Scientist: The target is an acylphosphatase from Polyporales: MTIRTVDFRVKGKVQGVFFRAFARDLAHQHGIVGWVKNDPSGDVVGTAQGSPDALEKFKEGLQKGPEHARVTGVEFTNEASLDRPQFQDFEKVRNPRPS

The starting antibody Fv, numbered sequentially along each chain, is: VH: QVQLQQSGAELVKPGASVKISCKASGVTFTISSINWVKQRPGKGLEWIGQIWPGSGLTNYNGKFKGKATLTADKSSSTAYMQLSSLSSEDSAVYFCARLSRHYGKKPSYYWGQGTSVTVSS VL: DIQMTQTTSSLSASLGDRVTISCRASQDVDFELNWYQQKPDGTVKLLIYYASFLFSGVPSRFSGSGSGTDYSLTISNLEQEDIATYFCQQYWSSPWTFGGGTKLEIK

Backbone model:
Amino acid sequence: MTIRTVDFRVKGKVQGVFFRAFARDLAHQHGIVGWVKNDPSGDVVGTAQGSPDALEKFKEGLQKGPEHARVTGVEFTNEASLDRPQFQDFEKVRNPRPS
Amino acid sequence: QVQLQQSGAELVKPGASVKISCKASGVTFTISSINWVKQRPGKGLEWIGQIWPGSGLTNYNGKFKGKATLTADKSSSTAYMQLSSLSSEDSAVYFCARLSRHYGKKPSYYWGQGTSVTVSS
Amino acid sequence: DIQMTQTTSSLSASLGDRVTISCRASQDVDFELNWYQQKPDGTVKLLIYYASFLFSGVPSRFSGSGSGTDYSLTISNLEQEDIATYFCQQYWSSPWTFGGGTKLEIK
Repeated sequence: MTIRTVDFRVKGKVQGVFFRAFARDLAHQHGIVGWVKNDPSGDVVGTAQGSPDALEKFKEGLQKGPEHARVTGVEFTNEASLDRPQFQDFEKVRNPRPS
Repeated sequence: QVQLQQSGAELVKPGASVKISCKASGVTFTISSINWVKQRPGKGLEWIGQIWPGSGLTNYNGKFKGKATLTADKSSSTAYMQLSSLSSEDSAVYFCARLSRHYGKKPSYYWGQGTSVTVSS
Repeated sequence: DIQMTQTTSSLSASLGDRVTISCRASQDVDFELNWYQQKPDGTVKLLIYYASFLFSGVPSRFSGSGSGTDYSLTISNLEQEDIATYFCQQYWSSPWTFGGGTKLEIK
């Protein structure tokens, strides 16, 4: 059984549009593990791991995004095979708030 | 359109188990989660957990681990919750609720009609 | 766990009034908050999602606002059918948690 890993960076109007909640649900729908956060650049970034077929569905969903997002591009990097997943679930990471 | 039909009321004895069904219609079952919620008279609502039928993933409120078991049957578009080792504290109305966040569409949130479970000695 | 607090447990108002129901989270829930209506017969419906978005088929006299830890549901021009209990619910983190509810009565 082959597990793939990929890093992703979603560009566009993607913060403040509930993208992280969307990504978590998309991951749960397809059995993907990993994490997602809002990057200081304005992008949404993370790591996704799962079967090749599940990752293909996850990538498709990221390129479309949720109702209020405008995705202008998605970068996938560091794609490789793994013997086993490195995460137990798919988690949203909270950004520190400025004081 | 989207409908969640729950099985009927249950009267059961302490120590027994019960299995409640929640049949979804009107949308693709595998793009949603089915969430389960407990409501006792005069008490608030408690989230029990969820199942994602598309992946089989379950997430439980730790308070209900060992009490509730969530399953789904994709061929019948039906989710199930089994409650075990019943006690009077388990007497409540139990709801299923469907959440779907499909690409580019508004989130879909629909509740079943509720199933009353009464545990009597 | 994120605790959700609705400090007003019951509210009495007249037809045509505007009422506001408050909900406070013990932690920032970043707009991942729903409002539900439970009618006296027990049926539950979603009113507001993502703190401020009106769900399909819900009358526009319902609105939601807030951010961070503080959220509100406003009902304008109260109608008889608005007799219900209103719950907030966060879905930022597991377990999902609900406020204690605010029962609305029309006098």

All structures and binding effects here are computed, not measured.

Take L:D28S, in CDR-L1. What does it do?

Colleague: It is predicted to destabilize the complex, so the parent, our best design so far, stays. L:Asp28 forms a salt bridge with target Arg97 and a backbone hydrogen bond to Arg94. Serine holds neither, suggesting that this basic patch favors an acid.

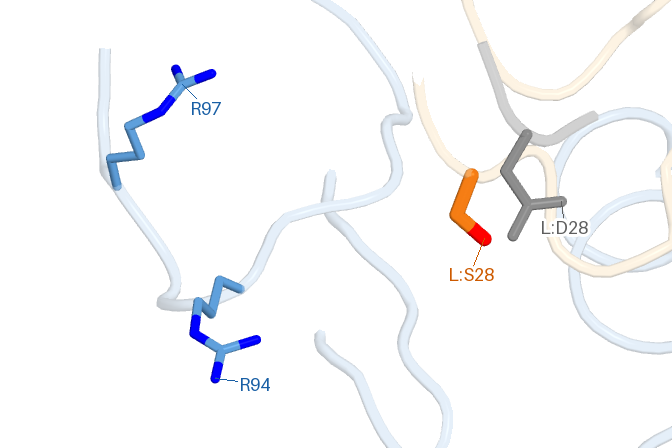
L:D28S near Arg94 and Arg97, with the old side chain gray, the new one orange and target residues blue. These views use one predicted model apiece and draw its polar contacts as dashes; some don't hold up in repeat predictions, and the text doesn't count them.

Scientist: And L:D30Y, in the same loop?

Colleague: It comes out far behind. L:Asp30 pairs with target Arg20, which bulky, neutral tyrosine cannot do through charge. The mutant's pose is too uncertain to confirm that explanation.

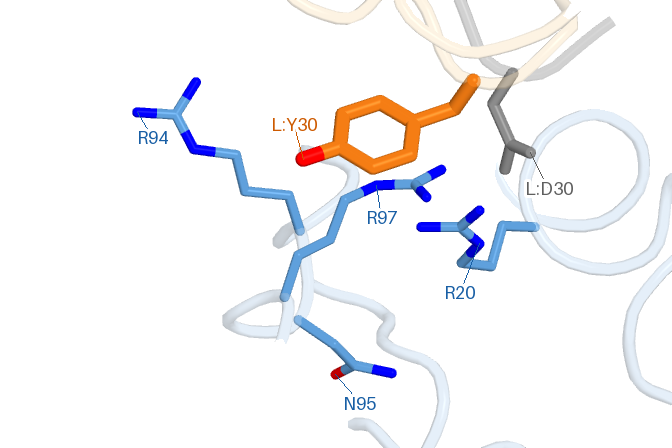
L:D30Y near Arg20, Arg94, Asn95 and Arg97.

Scientist: What about H:R101I, in CDR-H3?

Colleague: This is predicted to stabilize the complex and becomes the parent. The arginine forms a salt bridge with target Asp25 but sits close to the like-charged Arg24. Isoleucine packs against Phe18, Phe22 and Asp25. Less repulsion and more hydrophobic contact probably outweigh the lost bridge.

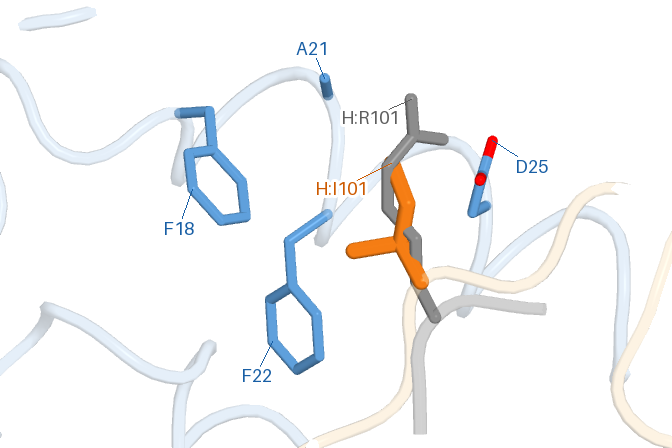
H:R101I with Phe18, Ala21, Phe22 and Asp25.

Scientist: Next door, H:H102W?

Colleague: The prediction is essentially unchanged, and the parent stays. Histidine only grazes target Phe22 and Gln29, and tryptophan finds no lasting partner, so its larger ring seems to add nothing.

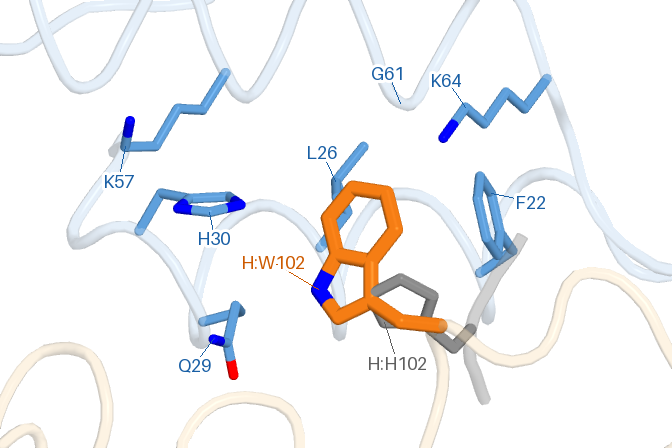
H:H102W near Phe22, Leu26, Gln29 and His30.

Scientist: How does L:Y50V fare in CDR-L2?

Colleague: It is predicted to bind worse. Tyrosine lies across target Gly16, Val17 and Phe18, while valine reaches only Phe18. Covering that stretch probably takes a broad side chain.

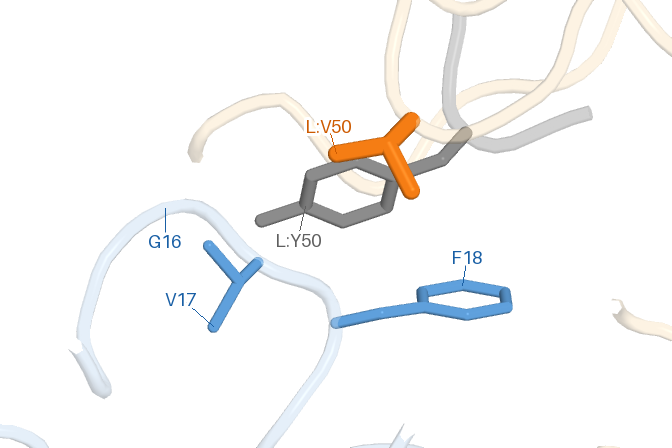
L:Y50V with Gly16, Val17 and Phe18.

Scientist: What of H:W52S + L:W96D, in CDR-H2 and CDR-L3?

Colleague: The pair comes out behind. H:Trp52 packs against Asp25, His28 and Gln29 on the target helix and hydrogen-bonds to His28; serine retains only the His28 packing. L:Trp96 brushes Arg24, but aspartate makes no stable contact despite its complementary charge. Either mutation could be responsible.

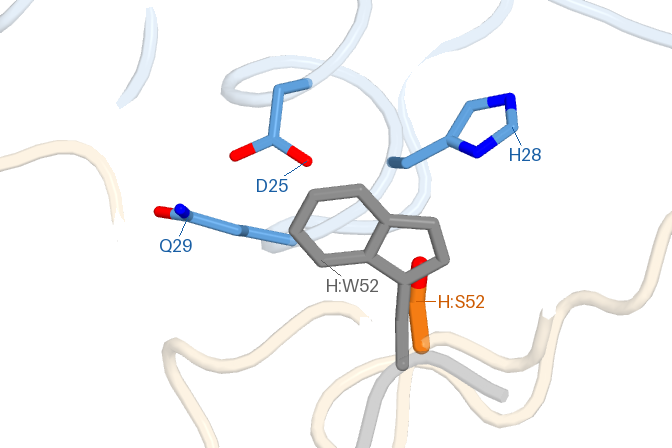
H:W52S with Asp25, His28 and Gln29.

Scientist: And H:L57G + H:K105G, in CDR-H2 and CDR-H3?

Colleague: Together they are predicted to destabilize the complex severely. H:Gly57 loses leucine's packing on target His28. H:Gly105 replaces a faint contact with Glu67 with a backbone hydrogen bond, but L:Tyr49 loses its own bond to Glu67. The glycines may also loosen the loops, and their effects cannot be separated.

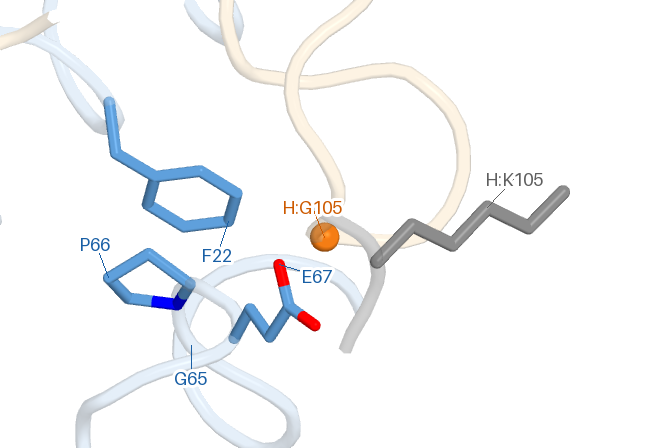
H:K105G near Phe22, Gly65, Pro66 and Glu67, with the old binder laid onto the new pose.

Scientist: What if the step is H:L57I alone?

Colleague: It comes out level and is not kept. Isoleucine rests on target His28 as leucine does, so a similar aliphatic side chain apparently serves.

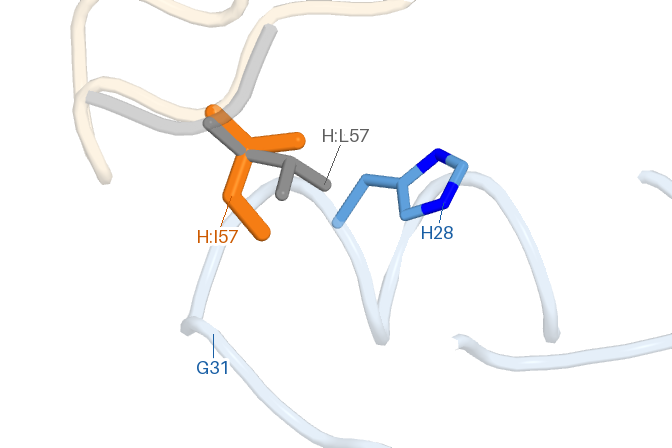
H:L57I with His28 and Gly31.

Scientist: And H:W52Y?

Colleague: Predicted binding is about the same, so tryptophan stays. Tyrosine preserves the packing on target Asp25, His28 and Gln29 and the hydrogen bond to His28. It adds a bond to Asp25, without evident benefit. Either aromatic seems to fit.

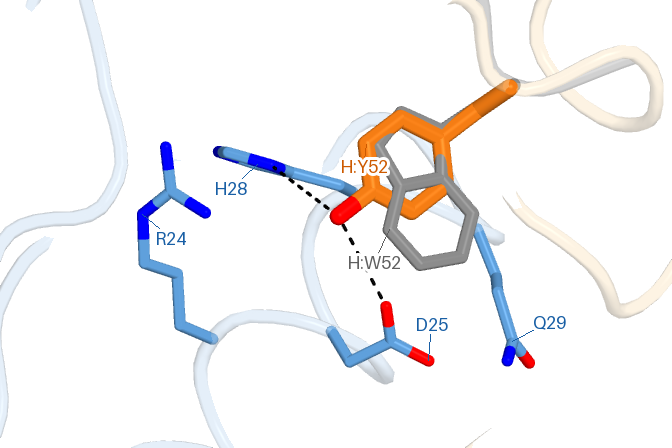
H:W52Y with Arg24, Asp25, His28 and Gln29.

Scientist: How about L:W96Y?

Colleague: It comes out ahead and is the new parent. Tyrosine packs against target Arg24, which tryptophan only skims, and aromatic rings suit arginine's flat, charged end. L:Phe31 and L:Glu32 also settle against Phe18, so the gain may reflect a wider adjustment.

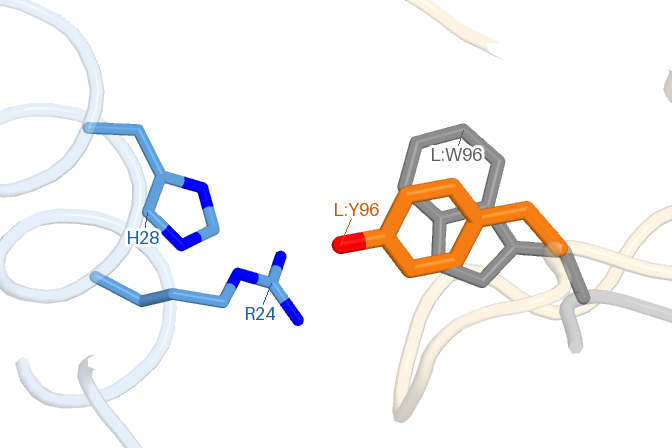
L:W96Y with Arg24 and His28.

Scientist: Back in CDR-H2, H:N59G?

Colleague: The prediction hardly moves, and the parent stands. Asparagine has only a glancing contact with target His28 and glycine has no steady one, so there seems little to lose.

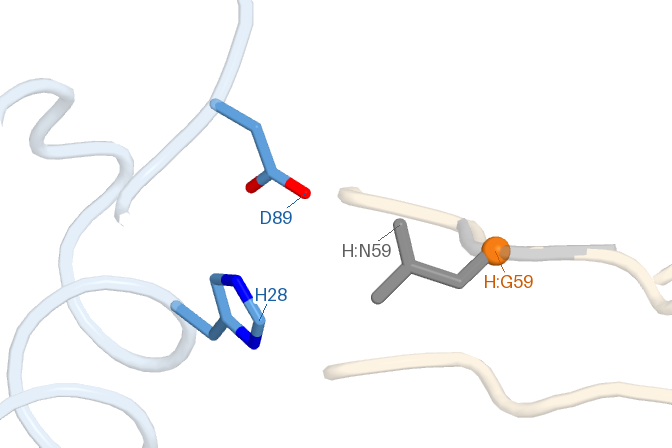
H:N59G near His28 and Asp89.

Scientist: What does H:L57P do?

Colleague: It is predicted to bind much worse. Proline largely loses the packing on target His28, and nearby H:Ser55 loses its backbone-to-backbone hydrogen bond with Gln29, though another bond to that backbone appears. Proline's rigid ring may distort the loop.

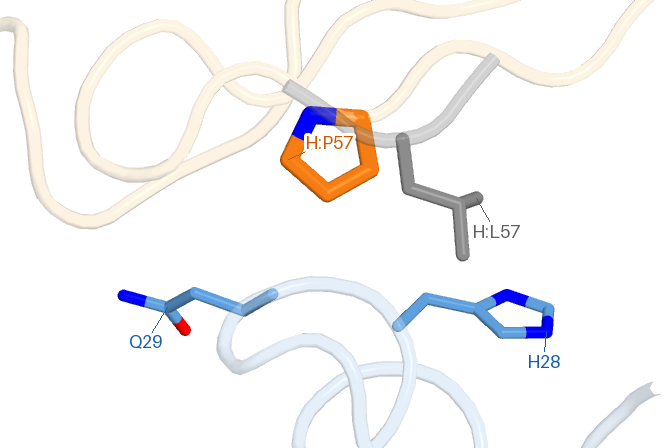
H:L57P with His28 and Gln29.

Scientist: And H:L99Q, at the base of CDR-H3?

Colleague: That falls behind in the prediction. Both side chains scarcely reach target Asp25, so direct contact does not explain it. H:Ile101 loses its packing on Asp25 and H:Gly104 its backbone bond to Gly65, hinting that the loop shifts.

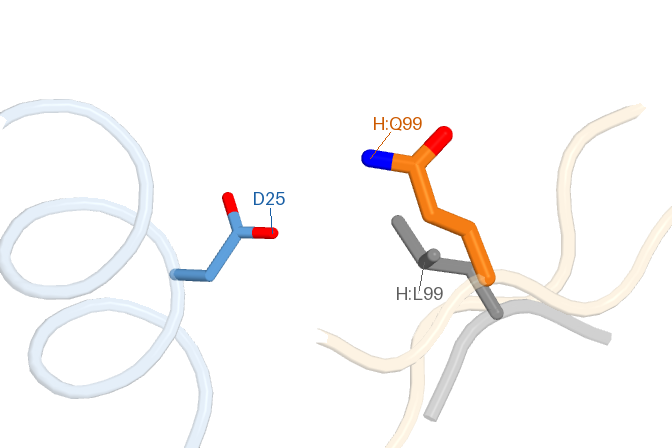
H:L99Q near Asp25.

Scientist: What about H:H102G + L:F31G, in CDR-H3 and CDR-L1?

Colleague: The pair is predicted to stabilize the complex and is carried forward. H:His102 has no steady contact in the parent, whereas glycine lightly meets target Phe22 and Gly65 through Glu67. L:Gly31 gives up most of phenylalanine's contact with Phe18. L:Glu32 and L:Tyr50 gain packing on Ala21, while L:Tyr96 leaves Arg24. Trimming may allow a closer fit, but neither mutation can be credited alone.

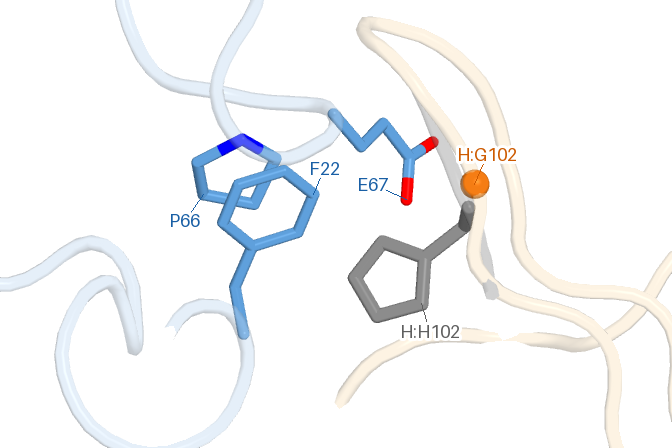
H:H102G with Phe22, Pro66 and Glu67.

Scientist: Then L:F53S, in CDR-L2?

Colleague: It ties with the parent in the prediction and is set aside. Phenylalanine packs against target Phe18 and His68, while serine just grazes His68. The contacts do not explain why that loss costs so little.

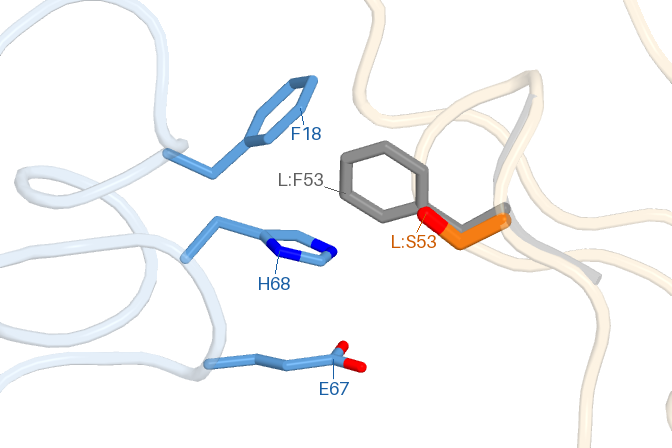
L:F53S with Phe18, Glu67 and His68.

Scientist: How does L:Y91D do in CDR-L3?

Colleague: It is predicted to destabilize the complex greatly. Tyrosine packs against target Arg24 and Asp25, hydrogen-bonding to both, to Arg24 through the backbone. Aspartate has only a backbone bond to Lys92. Losing the ring probably hurts, and Asp25 may repel the new acid.

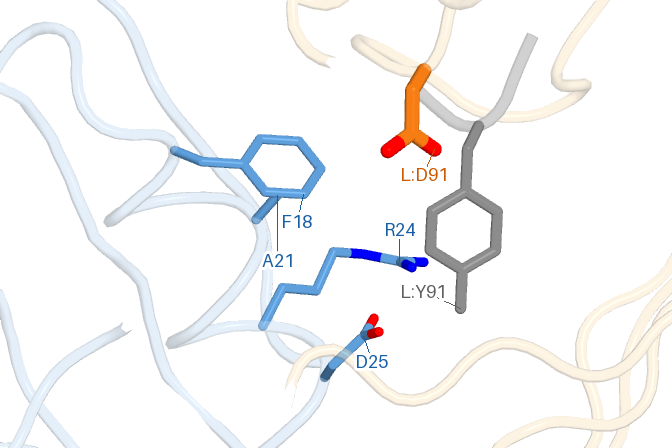
L:Y91D with Phe18, Ala21, Arg24 and Asp25.

Scientist: And H:G102D + L:Y49W, the latter in the framework?

Colleague: They come out far behind. H:Asp102 still brushes target Gly65 and Pro66 but no longer Phe22 or Glu67. L:Trp49 trades tyrosine's hydrogen bond to Glu67 for packing on Phe18 and His68. That lost bond, an acid placed near Glu67, or both could be the cause.

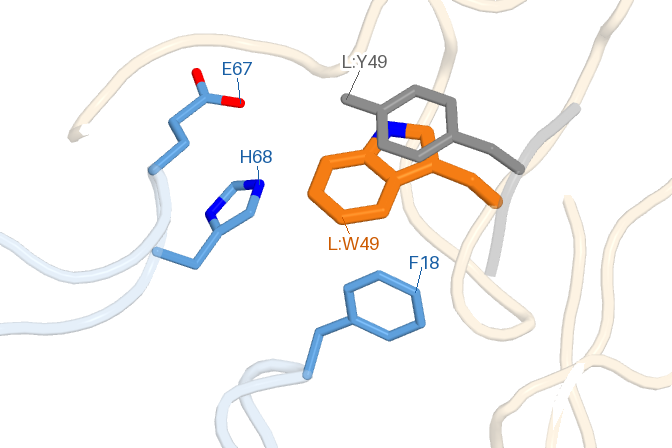
L:Y49W with Phe18, Glu67 and His68.

Scientist: What about H:L99S?

Colleague: Predicted binding holds steady, and leucine stays. Serine drops the faint contact with target Asp25. Since serine is tolerated, glutamine's setback probably involves its size or shape rather than polarity alone.

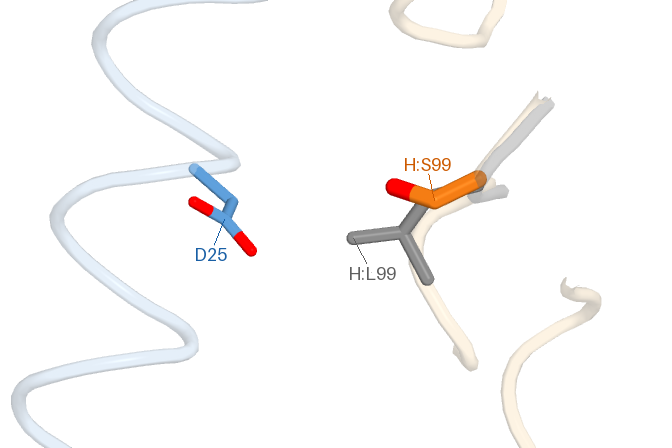
H:L99S near Asp25.

Scientist: Which design is best overall?

Colleague: The one carrying H:R101I + H:H102G + L:F31G + L:W96Y. It is predicted to bind far better than the start, with a confidently modelled interface: VH: QVQLQQSGAELVKPGASVKISCKASGVTFTISSINWVKQRPGKGLEWIGQIWPGSGLTNYNGKFKGKATLTADKSSSTAYMQLSSLSSEDSAVYFCARLSIGYGKKPSYYWGQGTSVTVSS VL: DIQMTQTTSSLSASLGDRVTISCRASQDVDGELNWYQQKPDGTVKLLIYYASFLFSGVPSRFSGSGSGTDYSLTISNLEQEDIATYFCQQYWSSPYTFGGGTKLEIK

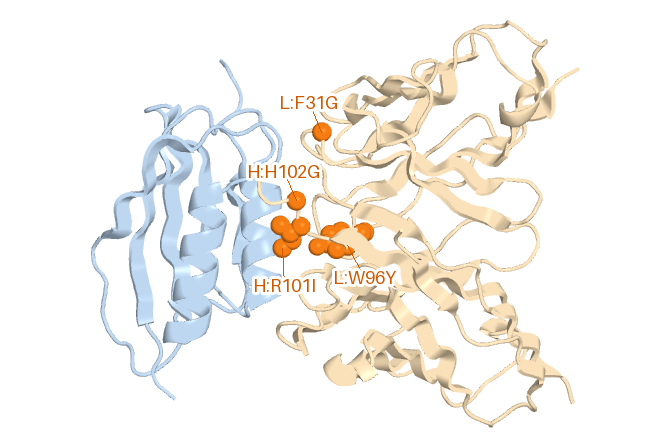
The final complex, with the target pale blue, the binder pale orange and side chains that differ from the start as orange spheres.

Scientist: So what does this target want from a binder?

Colleague: The predictions favor hydrophobic and aromatic cover along the target helix from Arg20 to His30. That means isoleucine rather than arginine at H:101 against Phe22 and Leu26, tryptophan or tyrosine at H:52, leucine or isoleucine at H:57 against His28, and L:Tyr91 against Arg24 and Asp25. L:Tyr50 covers Phe18 and Ala21, tyrosine beats tryptophan at L:96, and glycines at H:102 and L:31 are favored as a pair.

For the target's basic residues, the predictions favor acids at L:28 and L:30. The modelled interface also uses L:Glu32 against Arg24 and Lys92, L:Trp92 against Lys92 and Arg94, H:Tyr103 against Phe22, and H:Lys106 against Glu67, though none of those binder positions is varied.

The predictions argue against removing the acids at L:28 or L:30, replacing L:Tyr50 with valine, or introducing aspartate at L:91, proline at H:57 or glutamine at H:99. An added salt bridge or hydrogen bond is no guarantee of better predicted binding; the side chain also has to suit its neighbors.